The target is a Rhodanese domain-containing protein from Peronosporaceae.

Target sequence: MPTPEELLAVERISAEDLAAALRSDAEHPVVVDVRNEDYELLGHIVDAEHLPSATFKEDADVDALVAKFGSKQNIVFHCGHSNTRGPTCALRFIERAEAAGVKTHVRVLAGGFADFAEKFSGSTDLVTPPSKPTDAE

Starting minibinder sequence: KKRLRRIHRLLREIKEFINRIIRHIEKDKRILKKLKSKKARKYTKEYIEENQRLLKYMQDIYRKVAAELN

Structure prediction before any mutation:
């Protein structure tokens, strides 16, 4: 688990700023969604990379992700609320990117998918709705 | 002086994080009241439990940092 200092210090981006970046003509951030089945069950950010948090456990697996995404200028991590899993995965990525000499701007989506969906779920350019909710409202 | 300002800034940051965690727990509890899907309810309960553990952890940190003022 990251230290309290690390959890507090990780740079965050607001839902509004991420939405603006995703609607821009400029290069979009890579969005990394570290949730599990809730990615499908509750919906997700359009074009998000679905990489469950367990993917960030082993150094070799994270090194492969750094090789794949490290050329992107901006990467944004999130989970449900971005209090624990999102920051943890972001810090793991930062650690391995630094070890590899790869420069990229890593942030965490403040409020996670929960906040983003509350603000933007009606915008199909930003949010893919749940794929097959049985009883969701 | 500078040390005291640093400690007070840290306490403020921890308190803001605690308040955010509490708001997320309350929001998820409201969502849980409306959810019918067994799988969706499972993940929402897990969010609440994860955040309750984090809340206790951060409250303990707050108390330890606050004790440095005495």
């Amino acid at each position: 688990m990251p230290t309290p200092e690390e959890l507090l210090a990780v740079e965050r981006i607001s839902a509004e700023d991420l939405a603006a970046a995703l609607r821009s003509d400029a290069e979009h951030p890579v969005v990394v969604d570290v949730r599990n089945e809730d990615y499908e069950l509750l919906g997700h950010i359009v074009d998000a990379e679905h990489l469950p948090s367990a993917t960030f456990k082993e150094d070799a697996d994270v090194d492969a992700l750094v090789a794949k995404f490290g050329s992107k200028q901006n990467i944004v991590f999130h989970c449900g609320h971005s209090n624990t899993r999102g920051p943890t995965c972001a810090l793991r990525f930062i650690e391995r990117a630094e070890a590899a000499g790869v420069k990229t701007h890593v942030r965490v989506l403040a409020g996670g998918f929960a906040d983003f969906a509350e603000k933007f779920s009606g915008s199909t350019d930003l949010v893919t709705p749940p794929s097959k909710p049985t009883d969701a409202e | 002086k500078k040390r005291l300002r640093r400690i007070h800034r840290l306490l403020r940051e921890i308190k803001e994080f605690i308040n955010r965690i509490i708001r997320h727990i309350e929001k998820d509890k409201r969502i849980l009241k409306k959810l019918k899907s067994k799988k969706a309810r499972k993940y929402t309960k897990e969010y609440i439990e994860e955040n309750q553990r984090l809340l206790k952890y951060m409250q303990d940190i707050y108390r330890k940092v606050a004790a440095e003022l005495n």

All structures and outcomes here are computed predictions, and none has been confirmed by experiment.

Where does K27L, which removes the salt bridge from binder Lys27 to target Glu118, stand relative to the starting design?

Behind it in predicted binding, so the start remains the current lead. The variant cannot be placed on the target with confidence. Leucine has no charge to pair with glutamate, which probably explains the setback.

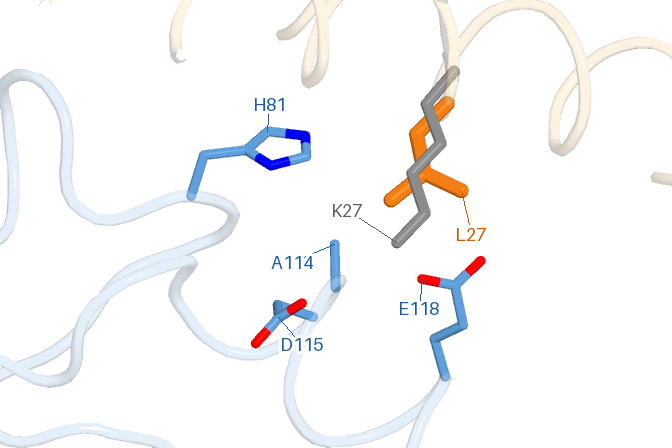
K27L is shown near target His81, Asp115 and Glu118, with the old side chain gray, the new one orange and the target's residues blue. These views use one predicted model apiece and draw its polar contacts as dashes; the discussion ignores those that don't recur across predictions.

If the current lead acquires I14A, shortening a first-helix isoleucine that only grazes target Leu8, which way would binding move?

Sharply upward, the prediction says, and I14A is carried forward. Ala14 also just grazes Leu8, but contacts appear elsewhere: binder Leu10 meets target Glu5, and binder Tyr47 and Glu50 meet target His81 and Thr84, respectively. The smaller side chain may let both helices settle more closely against the target.

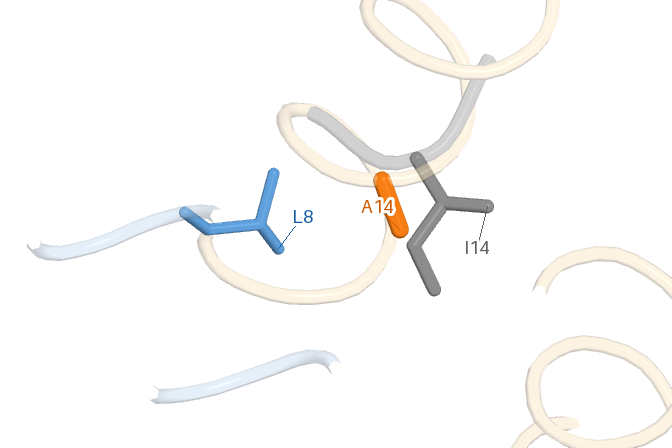
I14A is shown beside target Leu8.

Binder Asp28 rests against target His81 and hydrogen bonds to it. Does D28E improve binding?

No, predicted binding is far worse, and Asp28 stays. No reliable bound arrangement emerges for the variant. Glutamate keeps the charge but is one carbon longer, which suggests that the bond to His81 depends on exact reach.

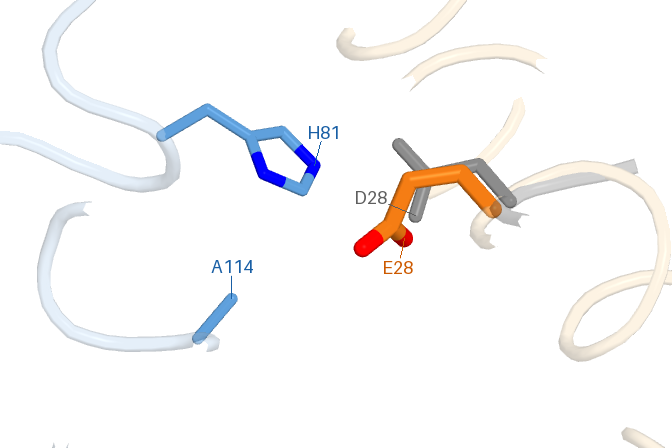
D28E, laid onto the earlier design's pose, is shown with target His81 and Ala114.

Is binding gained or reduced with Y47D, which replaces a second-helix tyrosine that hydrogen bonds to target Asp38 and lies against target Gly80 and His81?

Greatly reduced, by prediction, so the replacement is dropped. Asp47 forms a salt bridge with target Arg85, and binder Lys39 gains one with target Glu37, but the tyrosine's contacts vanish and binder Glu13 leaves target Leu8. Aspartate is probably too short to fill the space beside His81.

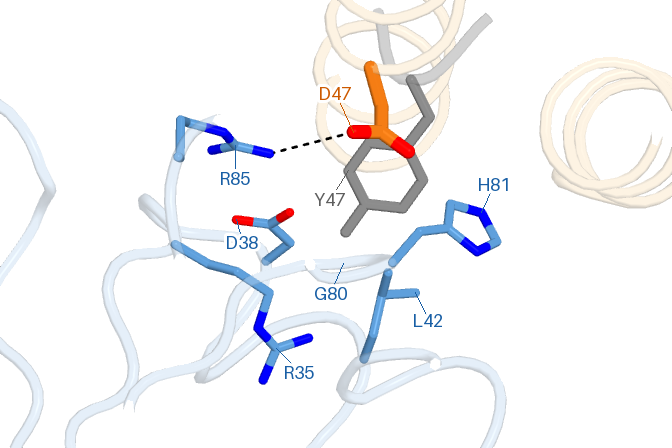
Y47D is shown among target Asp38, Gly80, His81 and Arg85.

Leu35, in the binder's loop, only brushes target Ala136. Does L35Y make this a better binder?

No, it is predicted to be about the same, and the current lead keeps Leu35. Tyr35 finds no lasting partner on the target, so this position seems to contribute little to the interface.

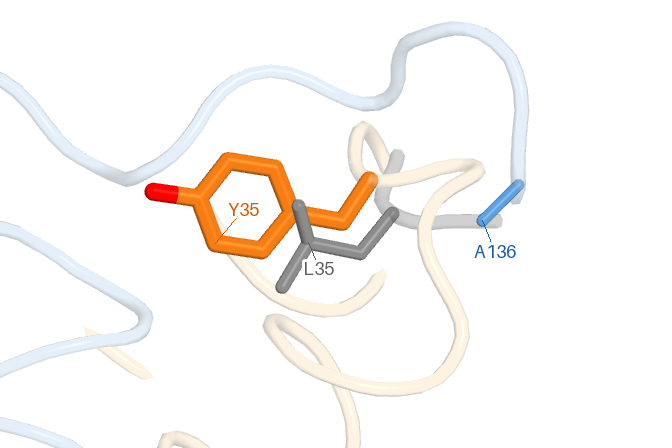
L35Y is shown near target Ala136.

Binder Tyr43 hydrogen bonds to target Glu37 and lies across Glu37, Asp38 and Leu41. Where does Y43A stand relative to the current lead?

Far behind in modelled binding, and it is set aside. Ala43 retains only a faint contact with Asp38. Although binder Tyr47 now leans on that same target residue, a methyl group apparently cannot stand in for the broad ring and its hydrogen bond.

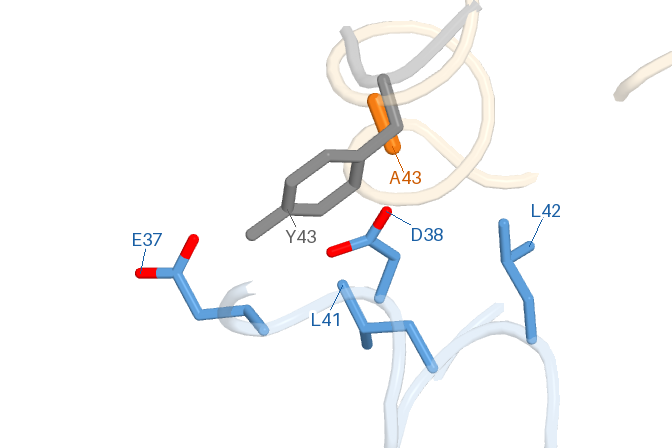
Y43A is shown with target Glu37, Asp38, Leu41 and Leu42.

Binder Tyr57 sits against target Met1 and Pro4 and hydrogen bonds to the backbone of target Pro2. Which way would binding move with Y57F?

Downward, according to the prediction, so Tyr57 stays. Phe57 still touches Met1 and Pro4, but the hydrogen bond is gone, and binder Glu50 no longer presses against target Arg85. The two side chains differ only by a hydroxyl, which points to the backbone bond as the useful feature.

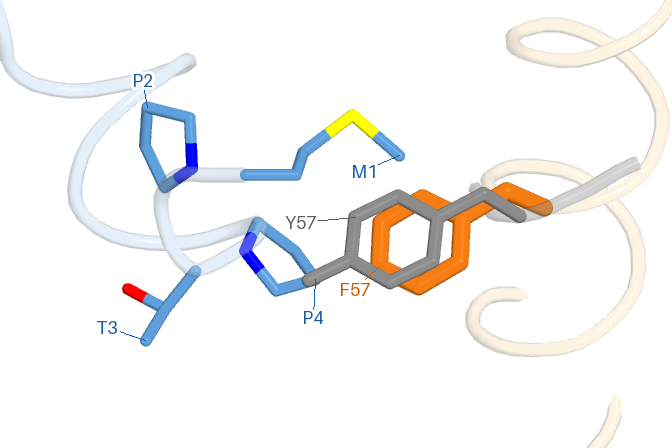
Y57F is shown with target Met1, Pro2, Thr3 and Pro4.

Does Y47E improve binding when it replaces the binder tyrosine that contacts target Asp38, Gly80 and His81?

No, the computed effect is roughly neutral, and Tyr47 is retained. Glu47 forms a salt bridge with target Arg85 and, unlike aspartate, still reaches His81, while binder Lys39 pairs with target Glu37. These contacts plausibly offset the lost hydrogen bond and the new negative charge close to Asp38.

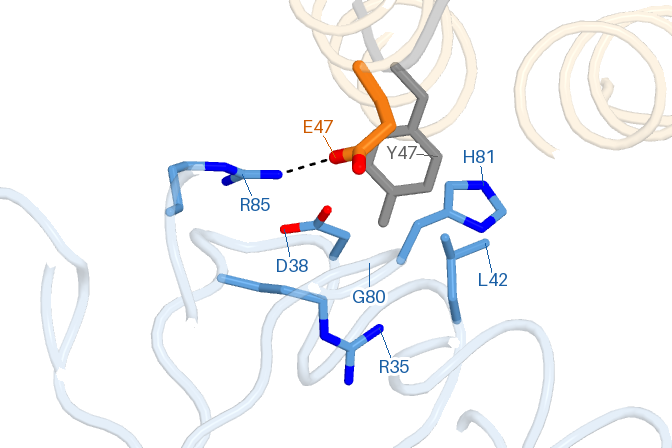
Y47E is shown among target Asp38, Gly80, His81 and Arg85.

Ala40, early in the binder's second helix, has no consistent contact with the target. Is binding gained or reduced with A40K?

Gained, in the prediction, and A40K joins I14A in the current lead. Lys40 lies along target Leu41, Leu42, Asp135 and Glu137, hydrogen bonds to the Asp135 backbone and forms a salt bridge with Glu137. Lysine likely suits this spot because its long carbon chain can cover the leucines while its charged tip reaches polar partners.

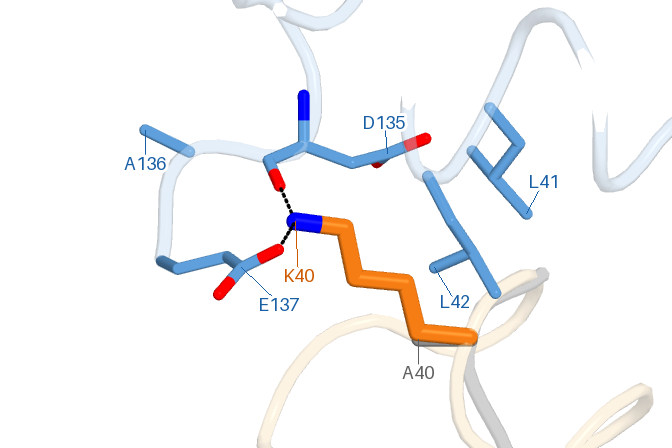
A40K is shown with target Leu41, Leu42, Asp135 and Glu137.

Does Y43H make a better binder, given that binder Tyr43 covers target Glu37, Asp38 and Leu41 and hydrogen bonds to Glu37?

No, it is predicted to make a worse one, and Tyr43 stays. His43 touches the same residues without the hydrogen bond, and binder Lys40 stops resting on target Glu137. The smaller ring seems to preserve more than alanine does, yet lacks the reach of tyrosine's hydroxyl.

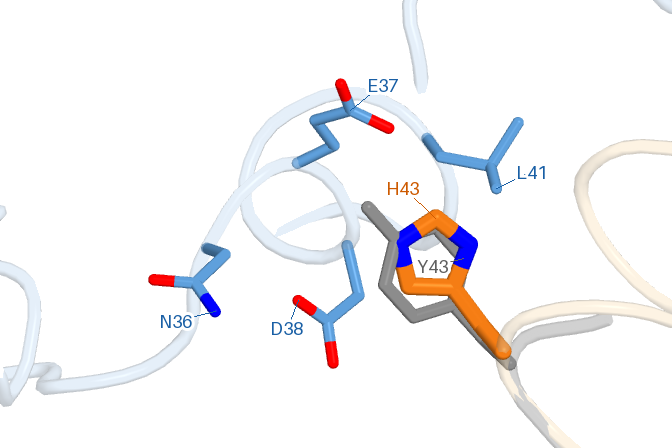
Y43H is shown with target Asn36, Glu37, Asp38 and Leu41.

Phe17, on the binder's first helix, nestles against target Leu7, Leu8 and Asn83. How does F17H compare with the current lead?

It falls behind in predicted binding and is not kept. His17 holds on to Leu8 alone, and binder Lys40 loses its packing against target Glu137. A smaller, more polar ring is probably a poorer match for the leucine patch.

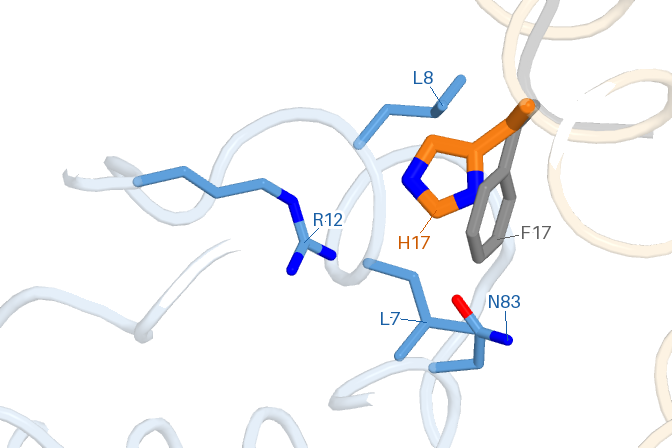
F17H is shown with target Leu7, Leu8, Arg12 and Asn83.

Suppose the current lead acquires K40W, giving up the lysine that contacts target Leu41, Leu42, Asp135 and Glu137. Where would binding go?

Steeply downward, as modelled, so Lys40 remains. The variant's position on the target is too uncertain to read contacts from. A bulky, rigid, uncharged ring may not fit where a flexible lysine or a small alanine does.

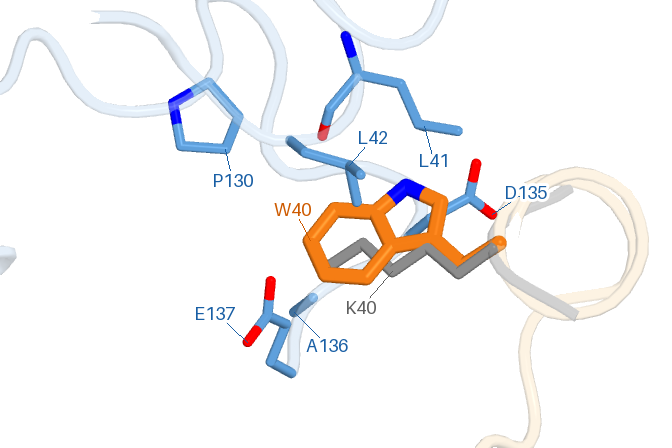
K40W, laid onto the earlier design's pose, is shown with target Leu41, Leu42, Asp135 and Glu137.

Binder Lys27 still forms its salt bridge with target Glu118. Does K27L improve binding now that I14A and A40K are present?

No, in this round it makes predicted binding far worse, and Lys27 stays. Leu27 makes no stable contact, and packing is lost between binder Glu13 and target Leu8 and between binder Lys40 and target Glu137. Setbacks in two backgrounds suggest that the salt bridge helps anchor the binder.

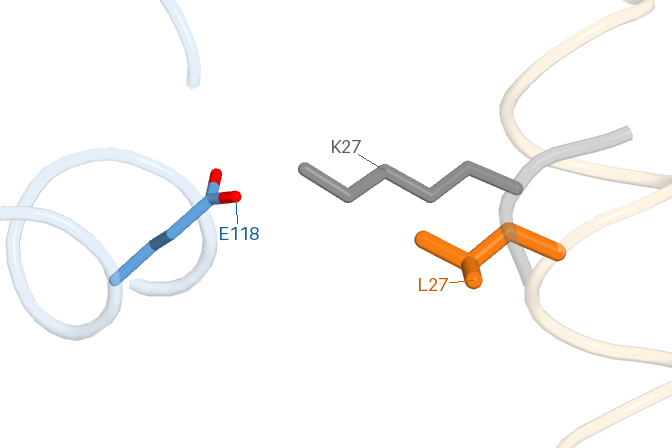
K27L is shown beside target Glu118.

Is binding gained or reduced with Y47N, which puts a neutral amide where binder Tyr47 meets target Asp38, Gly80 and His81?

Reduced, by prediction, leaving the current lead unchanged. Asn47 has no dependable target partner, and binder Lys40 again stops packing against target Glu137. Like aspartate, asparagine appears too short for a site where the longer tyrosine and glutamate both reach His81.

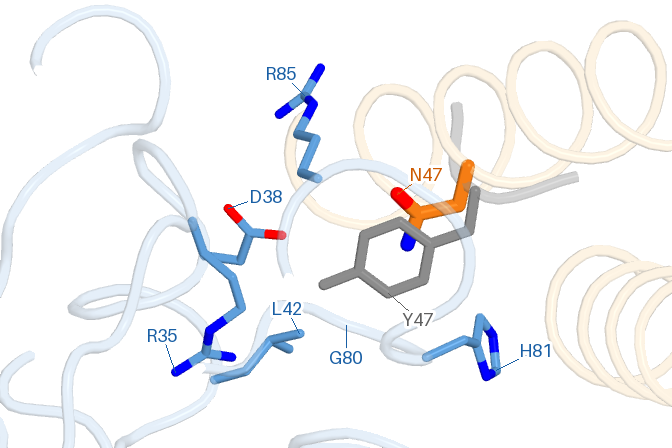
Y47N is shown among target Asp38, Gly80, His81 and Arg85.

Binder Glu13 lies against target Leu8. Does E13W make this a better binder?

No, a much worse one in the prediction, so Glu13 is kept. Despite its size, Trp13 hardly meets Leu8. The ring may be hard to accommodate, but the contacts do not explain so large a drop.

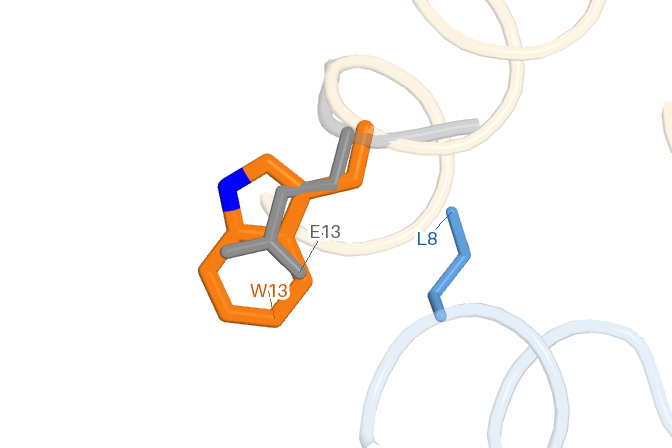
E13W is shown beside target Leu8.

Ile61, on the binder's second helix, touches target Pro4. Where does I61F stand relative to the current lead?

Ahead in predicted binding, and it is carried forward. Phe61 covers target Pro4 and Glu5, while binder Tyr57 gains contact with target Leu7 and binder Met58 with target Leu8. Fuller packing on this target helix probably outweighs binder Lys40 slipping off target Glu137.

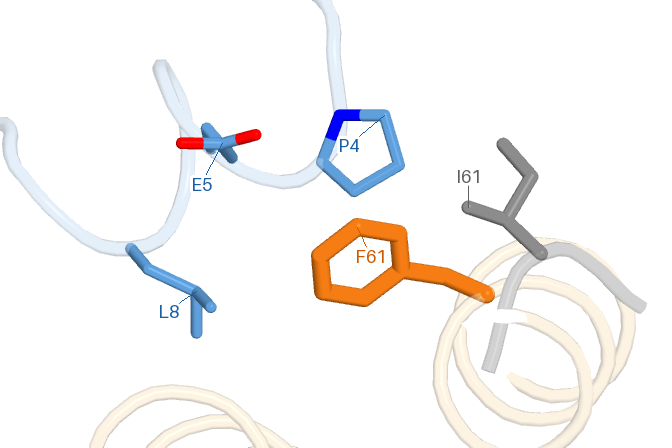
I61F is shown with target Pro4, Glu5 and Leu8.

Which design is best overall?

The one carrying I14A/A40K/I61F, which has a confidently modelled interface and is predicted to bind far better than the start.

Final sequence: KKRLRRIHRLLREAKEFINRIIRHIEKDKRILKKLKSKKKRKYTKEYIEENQRLLKYMQDFYRKVAAELN

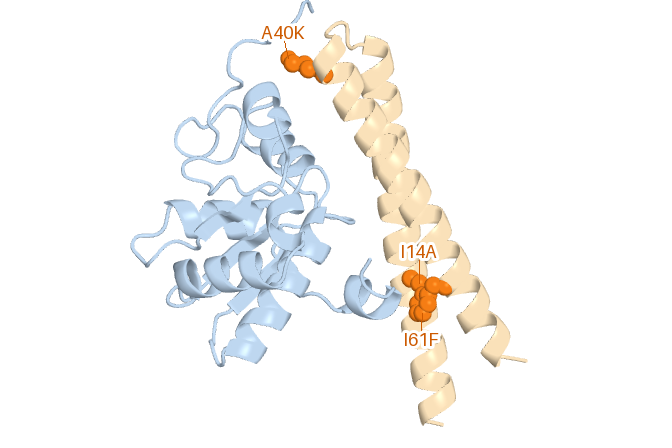
The whole final complex is shown with the target pale blue, the binder pale orange and the side chains that differ from the start as orange spheres.

What does this target want from a binder?

The predictions favor aromatic side chains against the target's Met1 to Leu8 stretch: binder Phe17, Phe61 and Tyr57, whose hydroxyl bonds to the target backbone, with a small alanine nearby at binder position 14. Around target Glu37 to Leu42, they favor tyrosine at binder position 43 and a long, flexible lysine at 40, which in the final design rests on the two leucines. Binder position 47 appears to need enough length to reach target His81, from either tyrosine or glutamate. Binder Lys27 and Asp28 provide polar anchors to target Glu118 and His81, respectively.

In the binder, the predictions disfavor tryptophan at 13 or 40, histidine at 17 or 43, short side chains at 43 or 47, and removing the hydroxyl at 57. They also weigh against trading the charge at 27 for leucine or lengthening the acid at 28.